# Substitutions in an antibody Fv modelled against HypC

The starting design is an antibody Fv that sits across a group of strands and a helix on HypC, a bacterial hydrogenase assembly protein. All structures and binding effects here are computed predictions, with no experimental measurements behind them.

Target sequence: MCLAIPSEIVEIRDQTATIDLAGVRREVSLLLLPEEASVGDYVLVHAGFAIQKIDKEAAEETLLLLEEIAAKENA

Starting design: VH: QVQLVQSGAEVKKPGASVKVSCKAFGYTSLNPAIHWVRQAPGQGLEWVGWINLVIGLTNYAQKFQGRVTMTRDTSISTAYMELSRLRSDDTAVYYCARTAKGSDGTWFIGYWGQGTMVTVSS VL: DIQMTQSPSSVSASVGDRVTIACRASQSVSRFLNWYQQRPGKAPQLLIYAASRLASGVPSRFSGSGSGTDFTLTINSLQPEDFATYYCQQDRSEYITFGGGTKLEIK

Predicted structure:
Amino acid sequence: MCLAIPSEIVEIRDQTATIDLAGVRREVSLLLLPEEASVGDYVLVHAGFAIQKIDKEAAEETLLLLEEIAAKENA
Amino acid sequence: QVQLVQSGAEVKKPGASVKVSCKAFGYTSLNPAIHWVRQAPGQGLEWVGWINLVIGLTNYAQKFQGRVTMTRDTSISTAYMELSRLRSDDTAVYYCARTAKGSDGTWFIGYWGQGTMVTVSS
Amino acid sequence: DIQMTQSPSSVSASVGDRVTIACRASQSVSRFLNWYQQRPGKAPQLLIYAASRLASGVPSRFSGSGSGTDFTLTINSLQPEDFATYYCQQDRSEYITFGGGTKLEIK
Repeated sequence: MCLAIPSEIVEIRDQTATIDLAGVRREVSLLLLPEEASVGDYVLVHAGFAIQKIDKEAAEETLLLLEEIAAKENA
Repeated sequence: QVQLVQSGAEVKKPGASVKVSCKAFGYTSLNPAIHWVRQAPGQGLEWVGWINLVIGLTNYAQKFQGRVTMTRDTSISTAYMELSRLRSDDTAVYYCARTAKGSDGTWFIGYWGQGTMVTVSS
Repeated sequence: DIQMTQSPSSVSASVGDRVTIACRASQSVSRFLNWYQQRPGKAPQLLIYAASRLASGVPSRFSGSGSGTDFTLTINSLQPEDFATYYCQQDRSEYITFGGGTKLEIK
């Protein structure tokens, strides 16, 4: 199972959003997201689609866990 | 007080490869990206690509796809850029630069290394 | 790729002058436009991010404005240390691009 990376929505246009992962921005489709999205929301992204909203604390915890895993892989 | 320190100048022949390192000091718990930007003598800035230090996700400018590889070693807070099949027009100063987040939550490229001169000549 | 066009390519000015540098994107970059100063032989330094936000430690005589495709950097009351090259840069897309630069020379 691929781990989806949390990203912040920084802009929305119609059914697309600009997401931000640490200063790297991409456009994703909101068509598969089961609820309305707002700027500032965190989403999980798969194959160019936002698929799920997550809260900010969960997103931060996920990113910290990924950082911890990467550090152990390189040690 | 973030500081980026790059490896020293390199002289290479056409066809060779070069690997430049960029060590970060004052690393925070945030999940930063390292960008690589080059500047040929007397020319402007050209983006080469980006690496996320935590997960190793990369994105390269189309011009460099297939010739550049960006890696990292998070245990020593170091990013690397390797450029292969060098040609004379790859002669440039290569900068690493780290993202930071402003008080309004906006990410930007905020901290630059000192640059590494790579000279490609026969 | 989003192409960034700066104008003018160079400008001569005197200390105390007001200077305006323009940057135009080939498509909208929203507010995701940054300005850098580069002195000869030095790394670039961030001046403005998000079109108009002043970076920490940058003097208030620098300001940025615009959104979408048209942006300006303004330097009020030019100082001797401001003679440098200035670059705009968009980070709206996953492929980052810089303008061609504007060299500010002392008259």

Numbering is sequential along each chain. In CDR-H3, heavy Thr99 and Trp107 meet the target's Ala22–Gly23 turn. Nearby, target Arg25 is surrounded by light Phe32, light Asp91 and the backbone of heavy Trp107. CDR-H2 covers target Ile5, Val24 and Leu66, while heavy Tyr27 and the heavy framework residues Thr74 and Ser75 follow the target helix from Glu67 to Asn74. Each mutant is compared with the incumbent, the best design so far.

## 1. Light R31I

The predicted verdict on light R31I is essentially unchanged binding, so the starting design stays. In CDR-L1, arginine only grazes target Val10, and isoleucine makes no lasting contact. Elsewhere, heavy Asn31 gains packing against target Ala22 and Leu63 while heavy Thr74 and Ser75 lose helix contacts, shifts that may offset each other.

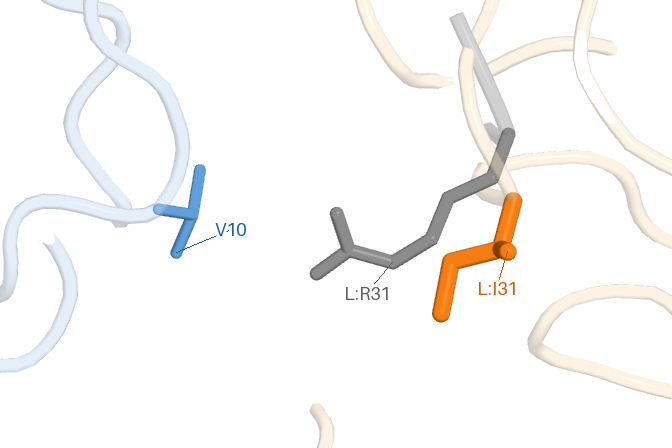
Light R31I beside target Val10, with the old side chain gray, the new one orange and target residues blue. In every panel, a dashed line is a polar contact in that particular model; some don't hold up in repeat predictions, and the text doesn't count them.

## 2. Light D91L

The light D91L mutant is one to drop, as it is predicted to bind worse. This CDR-L3 aspartate holds target Arg25 through a salt bridge and a backbone hydrogen bond. With leucine, the complex cannot be placed reliably, plausibly because the arginine loses its countercharge.

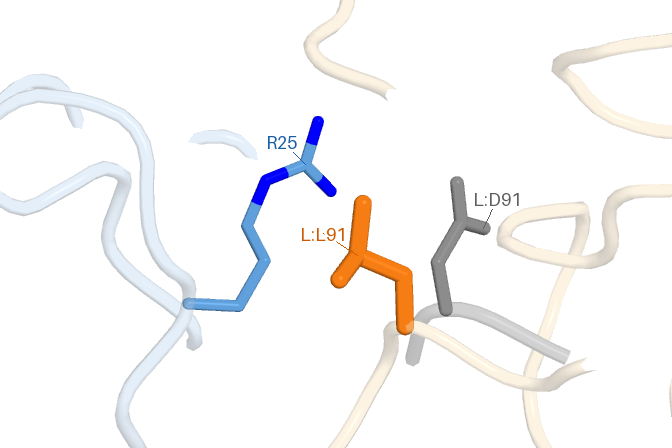
Light D91L with target Arg25.

## 3. Heavy L57E

If heavy L57E goes ahead, the incumbent is expected to be outperformed, so this substitution is carried forward. Leucine at this CDR-H2 position has no consistent partner, whereas glutamate forms a salt bridge with target Arg26. The gain probably comes from pairing that strand's charge without giving up an existing contact.

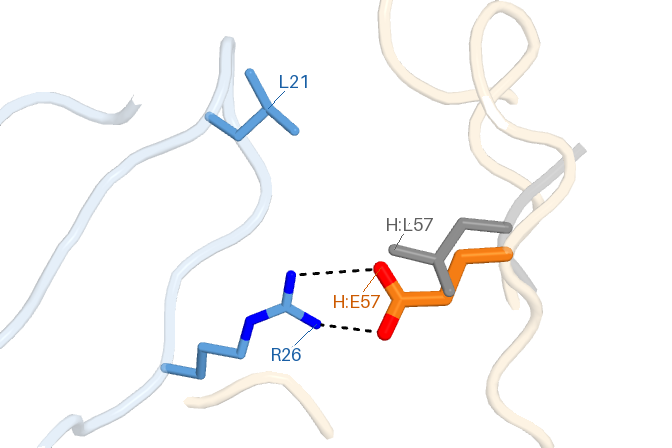
Heavy L57E with target Leu21 and Arg26.

## 4. Light F32S

The verdict on light F32S is sharply reduced predicted binding. The CDR-L1 phenylalanine rests against target Val10 and Arg25, and the serine mutant has no dependable bound arrangement. An aromatic ring can cover both a valine and the flat end of an arginine, a job serine is presumably too small and polar to do.

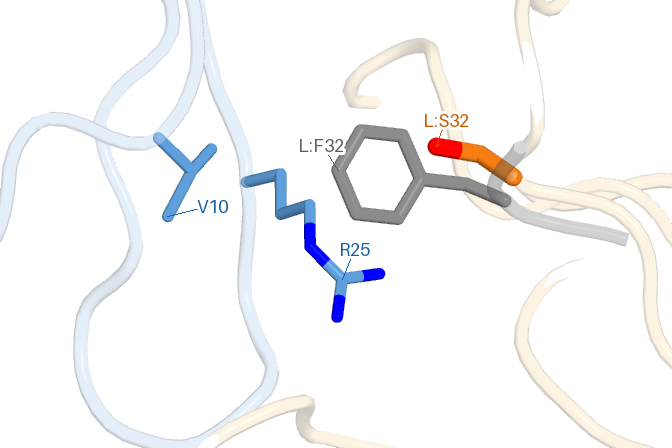
Light F32S overlaid on the incumbent's pose, with target Val10 and Arg25.

## 5. Light D91E

The light D91E mutant is set aside, with weaker binding predicted. Glutamate keeps the charge that aspartate offers target Arg25, yet its docking is uncertain. Taken with the leucine result, this suggests that the site needs both negative charge and aspartate's shorter reach.

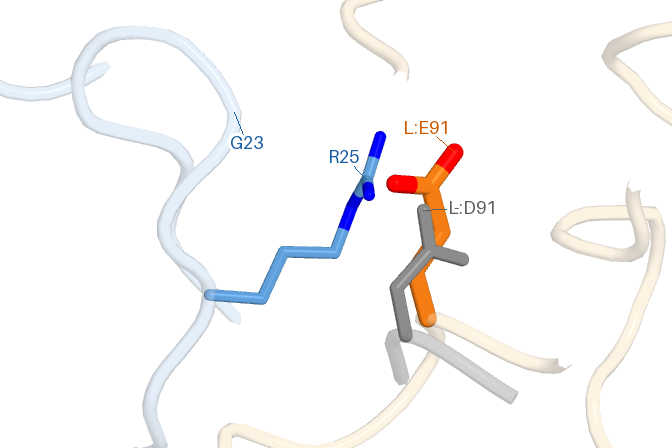
Light D91E with target Gly23 and Arg25.

## 6. Light F32E

If light F32E goes ahead, the incumbent is predicted to remain the better binder. An acid near target Arg25 looks reasonable on paper, but it removes the ring lying against that residue and target Val10, and no trustworthy pose emerges. Charge apparently cannot replace the packing.

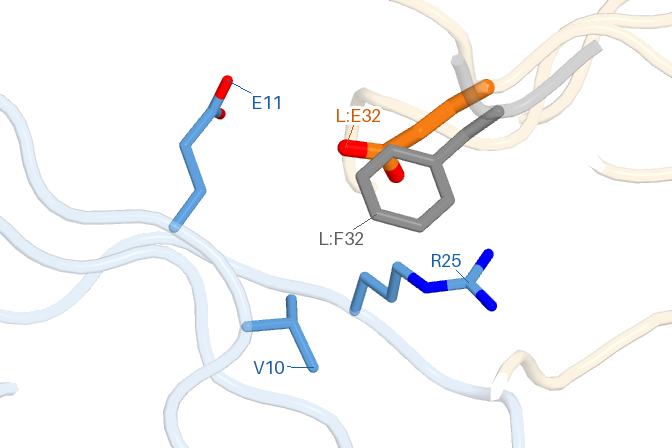
Light F32E overlaid on the incumbent's pose, with target Val10, Glu11 and Arg25.

## 7. Heavy P32A

The computed verdict on heavy P32A is greatly improved binding, and it joins heavy L57E in the incumbent. Proline and alanine both just brush target Ala22, so contacts do not explain the gain. One possibility is that removing proline's constrained ring lets CDR-H1 settle more comfortably against the target.

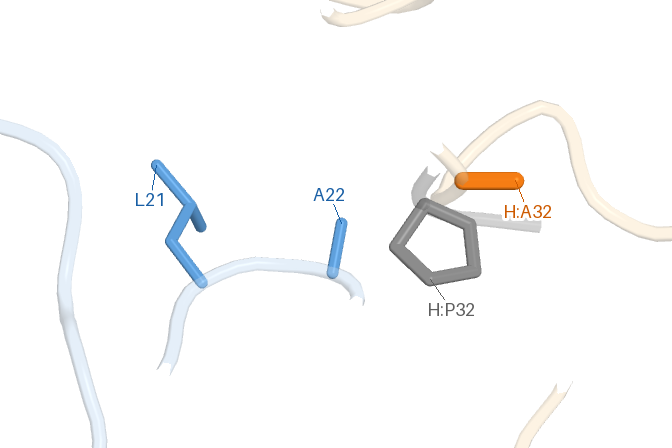
Heavy P32A with target Leu21 and Ala22.

## 8. Heavy L30N

The heavy L30N mutant brings no clear predicted gain or loss and is not kept. The CDR-H1 leucine lies against target Glu67 and hydrogen bonds to it through the backbone. Asparagine also packs and hydrogen bonds there, which may explain the tie, although heavy Thr99 loses its packing with target Gly23.

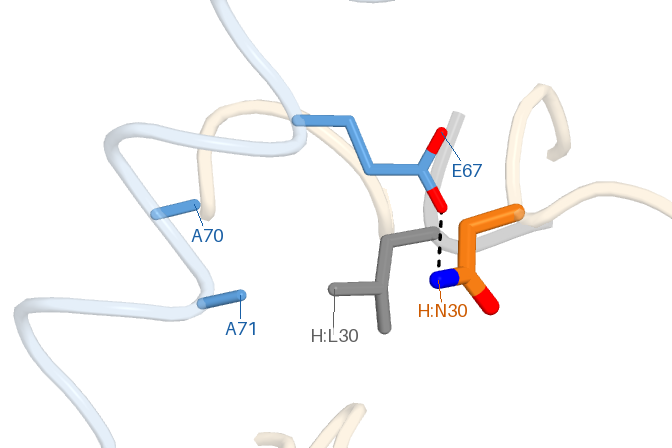
Heavy L30N with target Glu67, Ala70 and Ala71.

## 9. Heavy T99G

If heavy T99G is made, the incumbent is expected to stay ahead as a binder. Threonine hydrogen bonds to the backbone of target Ala22 and sits against Gly23, while glycine does neither. Heavy Ile55 also loses target Ile5. A new salt bridge from light Glu94 to target Arg26 seems insufficient compensation.

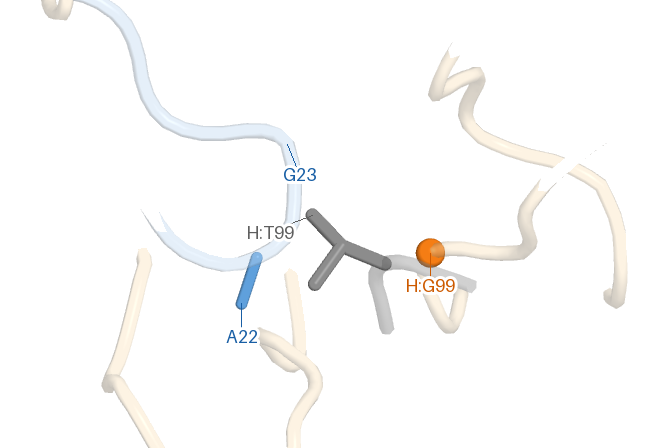
Heavy T99G with target Ala22 and Gly23.

## 10. Heavy A32L

The verdict on heavy A32L is a large fall in predicted binding. Leucine, like alanine, hardly reaches target Ala22, and light Glu94 even gains a salt bridge to target Arg26. The contacts leave the loss unexplained, though the bulkier side chain may crowd its own loop.

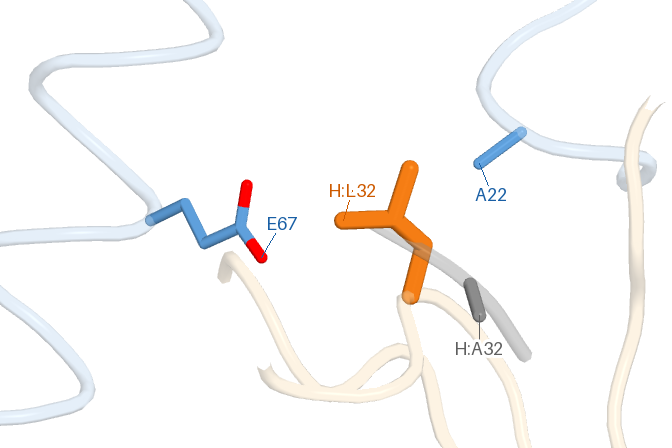
Heavy A32L with target Ala22 and Glu67.

## 11. Heavy W50L

The heavy W50L mutant comes out about level in predicted binding, so tryptophan stays. Either side chain at this CDR-H2 position covers target Val24, suggesting that a smaller hydrophobic residue is enough. Heavy Thr99 loses its packing with target Gly23 at no evident cost.

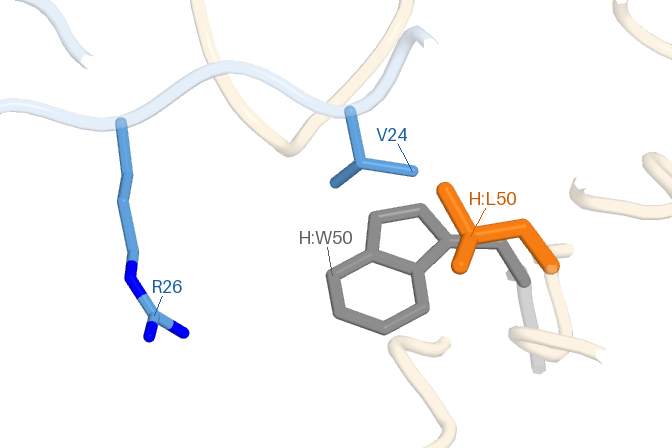
Heavy W50L with target Val24 and Arg26.

## 12. Heavy A32T

If heavy A32T goes ahead, the incumbent is roughly matched in predicted binding, so alanine remains. Contact with target Ala22 stays marginal. Heavy Thr74 trades its hydrogen bond to target Asn74 for packing against Ala70, and light Glu94 pairs with target Arg26. Heavy position 32 seems to suit a compact residue other than proline.

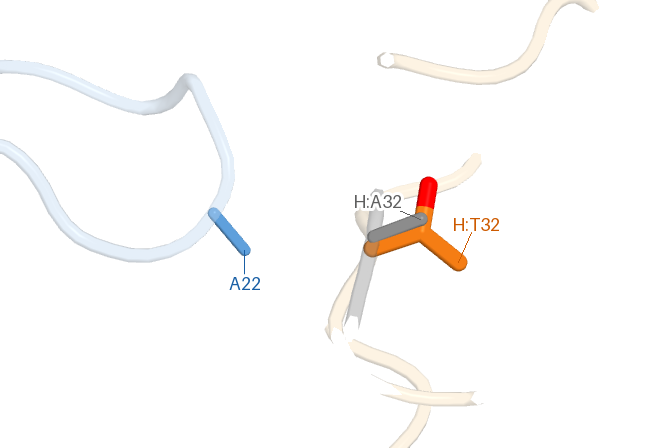
Heavy A32T with target Ala22.

## 13. Heavy N52I

The predicted verdict on heavy N52I is improved binding, making this mutant the new incumbent. The CDR-H2 asparagine only skims target Leu21 and Ala22, whereas isoleucine nestles against Leu21 and Val24. These nonpolar strand residues flank the target's turn, so better hydrophobic packing is the likely reason.

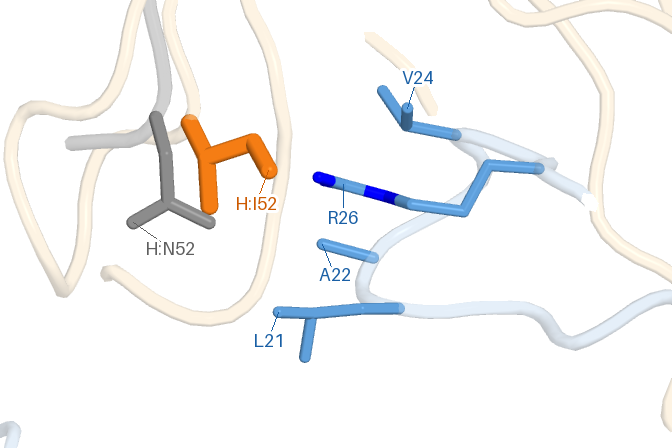
Heavy N52I with target Leu21, Ala22, Val24 and Arg26.

## 14. Light S30K

The light S30K mutant is dropped for weaker predicted binding. In CDR-L1, serine's hydrogen bond to target Glu11 gives way to a lysine salt bridge and packing, which looks favorable locally. However, light Glu94 loses its packing with target Arg26, and light Arg92 is no longer close to the like charge of target Arg13. These mixed changes give no clear explanation, but lysine may disturb neighboring CDR-L3.

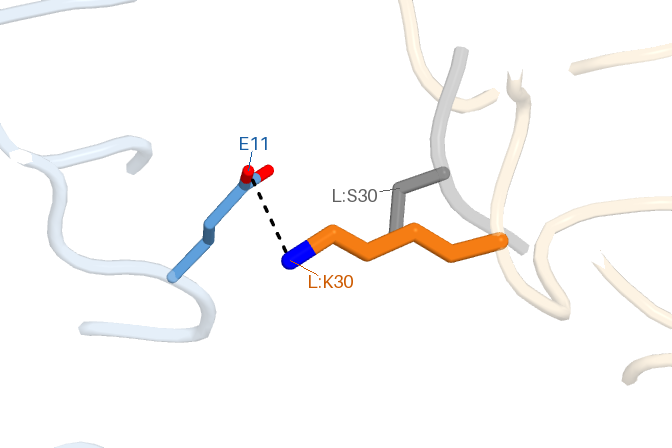
Light S30K with target Glu11.

## 15. Heavy V54W

If heavy V54W goes ahead, the incumbent is modelled as the better binder. The CDR-H2 valine fits against target Leu66 and Glu67. Tryptophan reaches target Ile5, Leu63 and Leu66 but gives up Glu67, and heavy Thr74 loses its hydrogen bond to target Asn74. The large ring may shift how the helix sits.

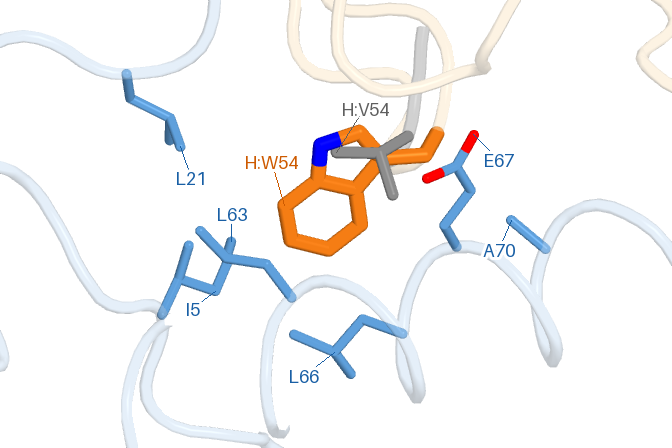
Heavy V54W with target Ile5, Leu21, Leu63, Leu66, Glu67 and Ala70.

## 16. Light R92G

The verdict on light R92G is little change in predicted binding, and arginine is retained. It forms salt bridges with target Glu11 and Glu27 but also lies near the positive Arg13. Glycine merely grazes target Thr18 and Arg25, and light Glu94 stops packing against target Arg26. Lost attraction and relieved repulsion may roughly cancel.

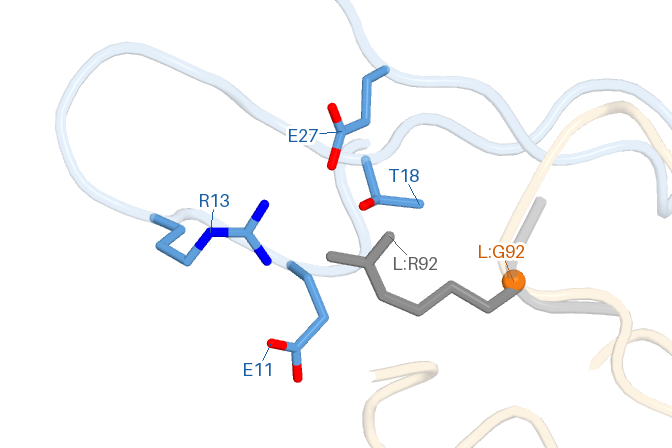
Light R92G with target Glu11, Arg13, Thr18 and Glu27.

## 17. Light R31S

The light R31S mutant is about even in computed binding and is not adopted. Arginine's glancing contact with target Val10 disappears, and serine finds no stable partner. As with isoleucine, the position appears to contribute little.

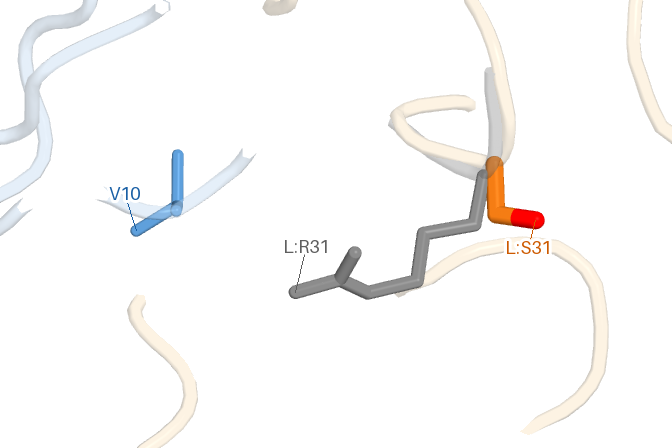
Light R31S with target Val10.

## 18. Light S30Y

If light S30Y is made, it is expected to bind about as well as the incumbent, which therefore stands. Tyrosine lies against target Glu11 where serine makes a hydrogen bond, apparently an even trade. Size alone is thus unlikely to explain the lysine result.

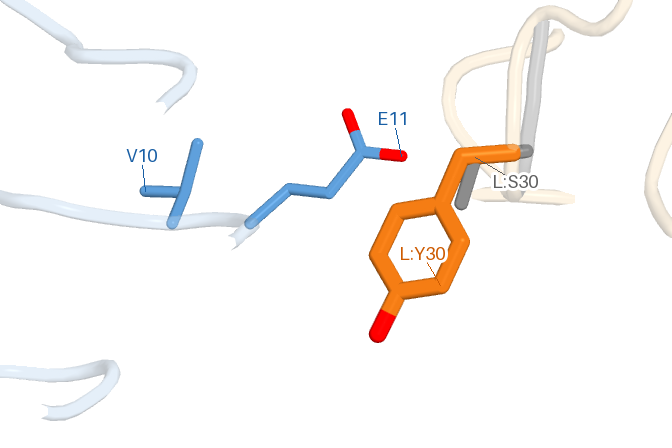
Light S30Y with target Val10 and Glu11.

## The overall best design

The best of the series carries heavy P32A + N52I + L57E with an unchanged light chain. It is predicted to bind far better than the start, and its interface is modelled with confidence.

Final design: VH: QVQLVQSGAEVKKPGASVKVSCKAFGYTSLNAAIHWVRQAPGQGLEWVGWIILVIGETNYAQKFQGRVTMTRDTSISTAYMELSRLRSDDTAVYYCARTAKGSDGTWFIGYWGQGTMVTVSS VL: DIQMTQSPSSVSASVGDRVTIACRASQSVSRFLNWYQQRPGKAPQLLIYAASRLASGVPSRFSGSGSGTDFTLTINSLQPEDFATYYCQQDRSEYITFGGGTKLEIK

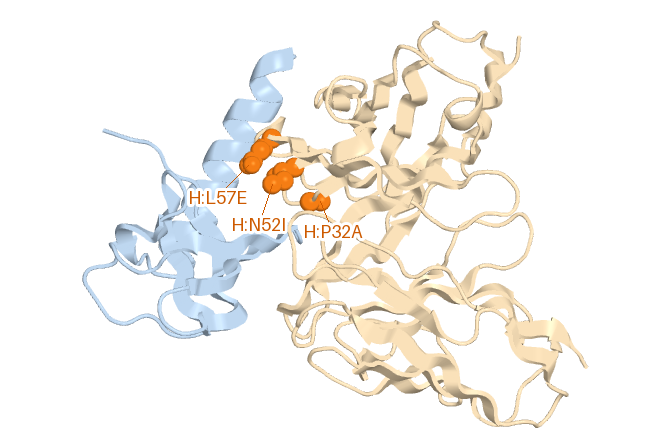
The whole final complex, with the target pale blue, the binder pale orange and the side chains that differ from the start as orange spheres.

## What HypC wants from a binder

The predictions favor a close fit around target Arg25, with an aromatic ring at light 32 and a short acid, aspartate, at light 91. Beside it, they favor glutamate at heavy 57 for target Arg26, a hydrophobic isoleucine at heavy 52 for target Leu21 and Val24, and threonine at heavy 99 to hydrogen bond with the turn. Compact side chains do best at heavy 32, where alanine or threonine serves, and at heavy 54, where valine meets the helix.

There is more latitude at heavy 30 and 50 and light 31 and 92, where the substitutions tried leave predicted binding about the same. Light 30 accepts serine or tyrosine.

The predictions argue against replacing light Phe32 or Asp91, removing the side chain at heavy 99, or placing proline or leucine at heavy 32. They also disfavor tryptophan at heavy 54 and lysine at light 30, where attractive new contacts come with losses elsewhere in the interface.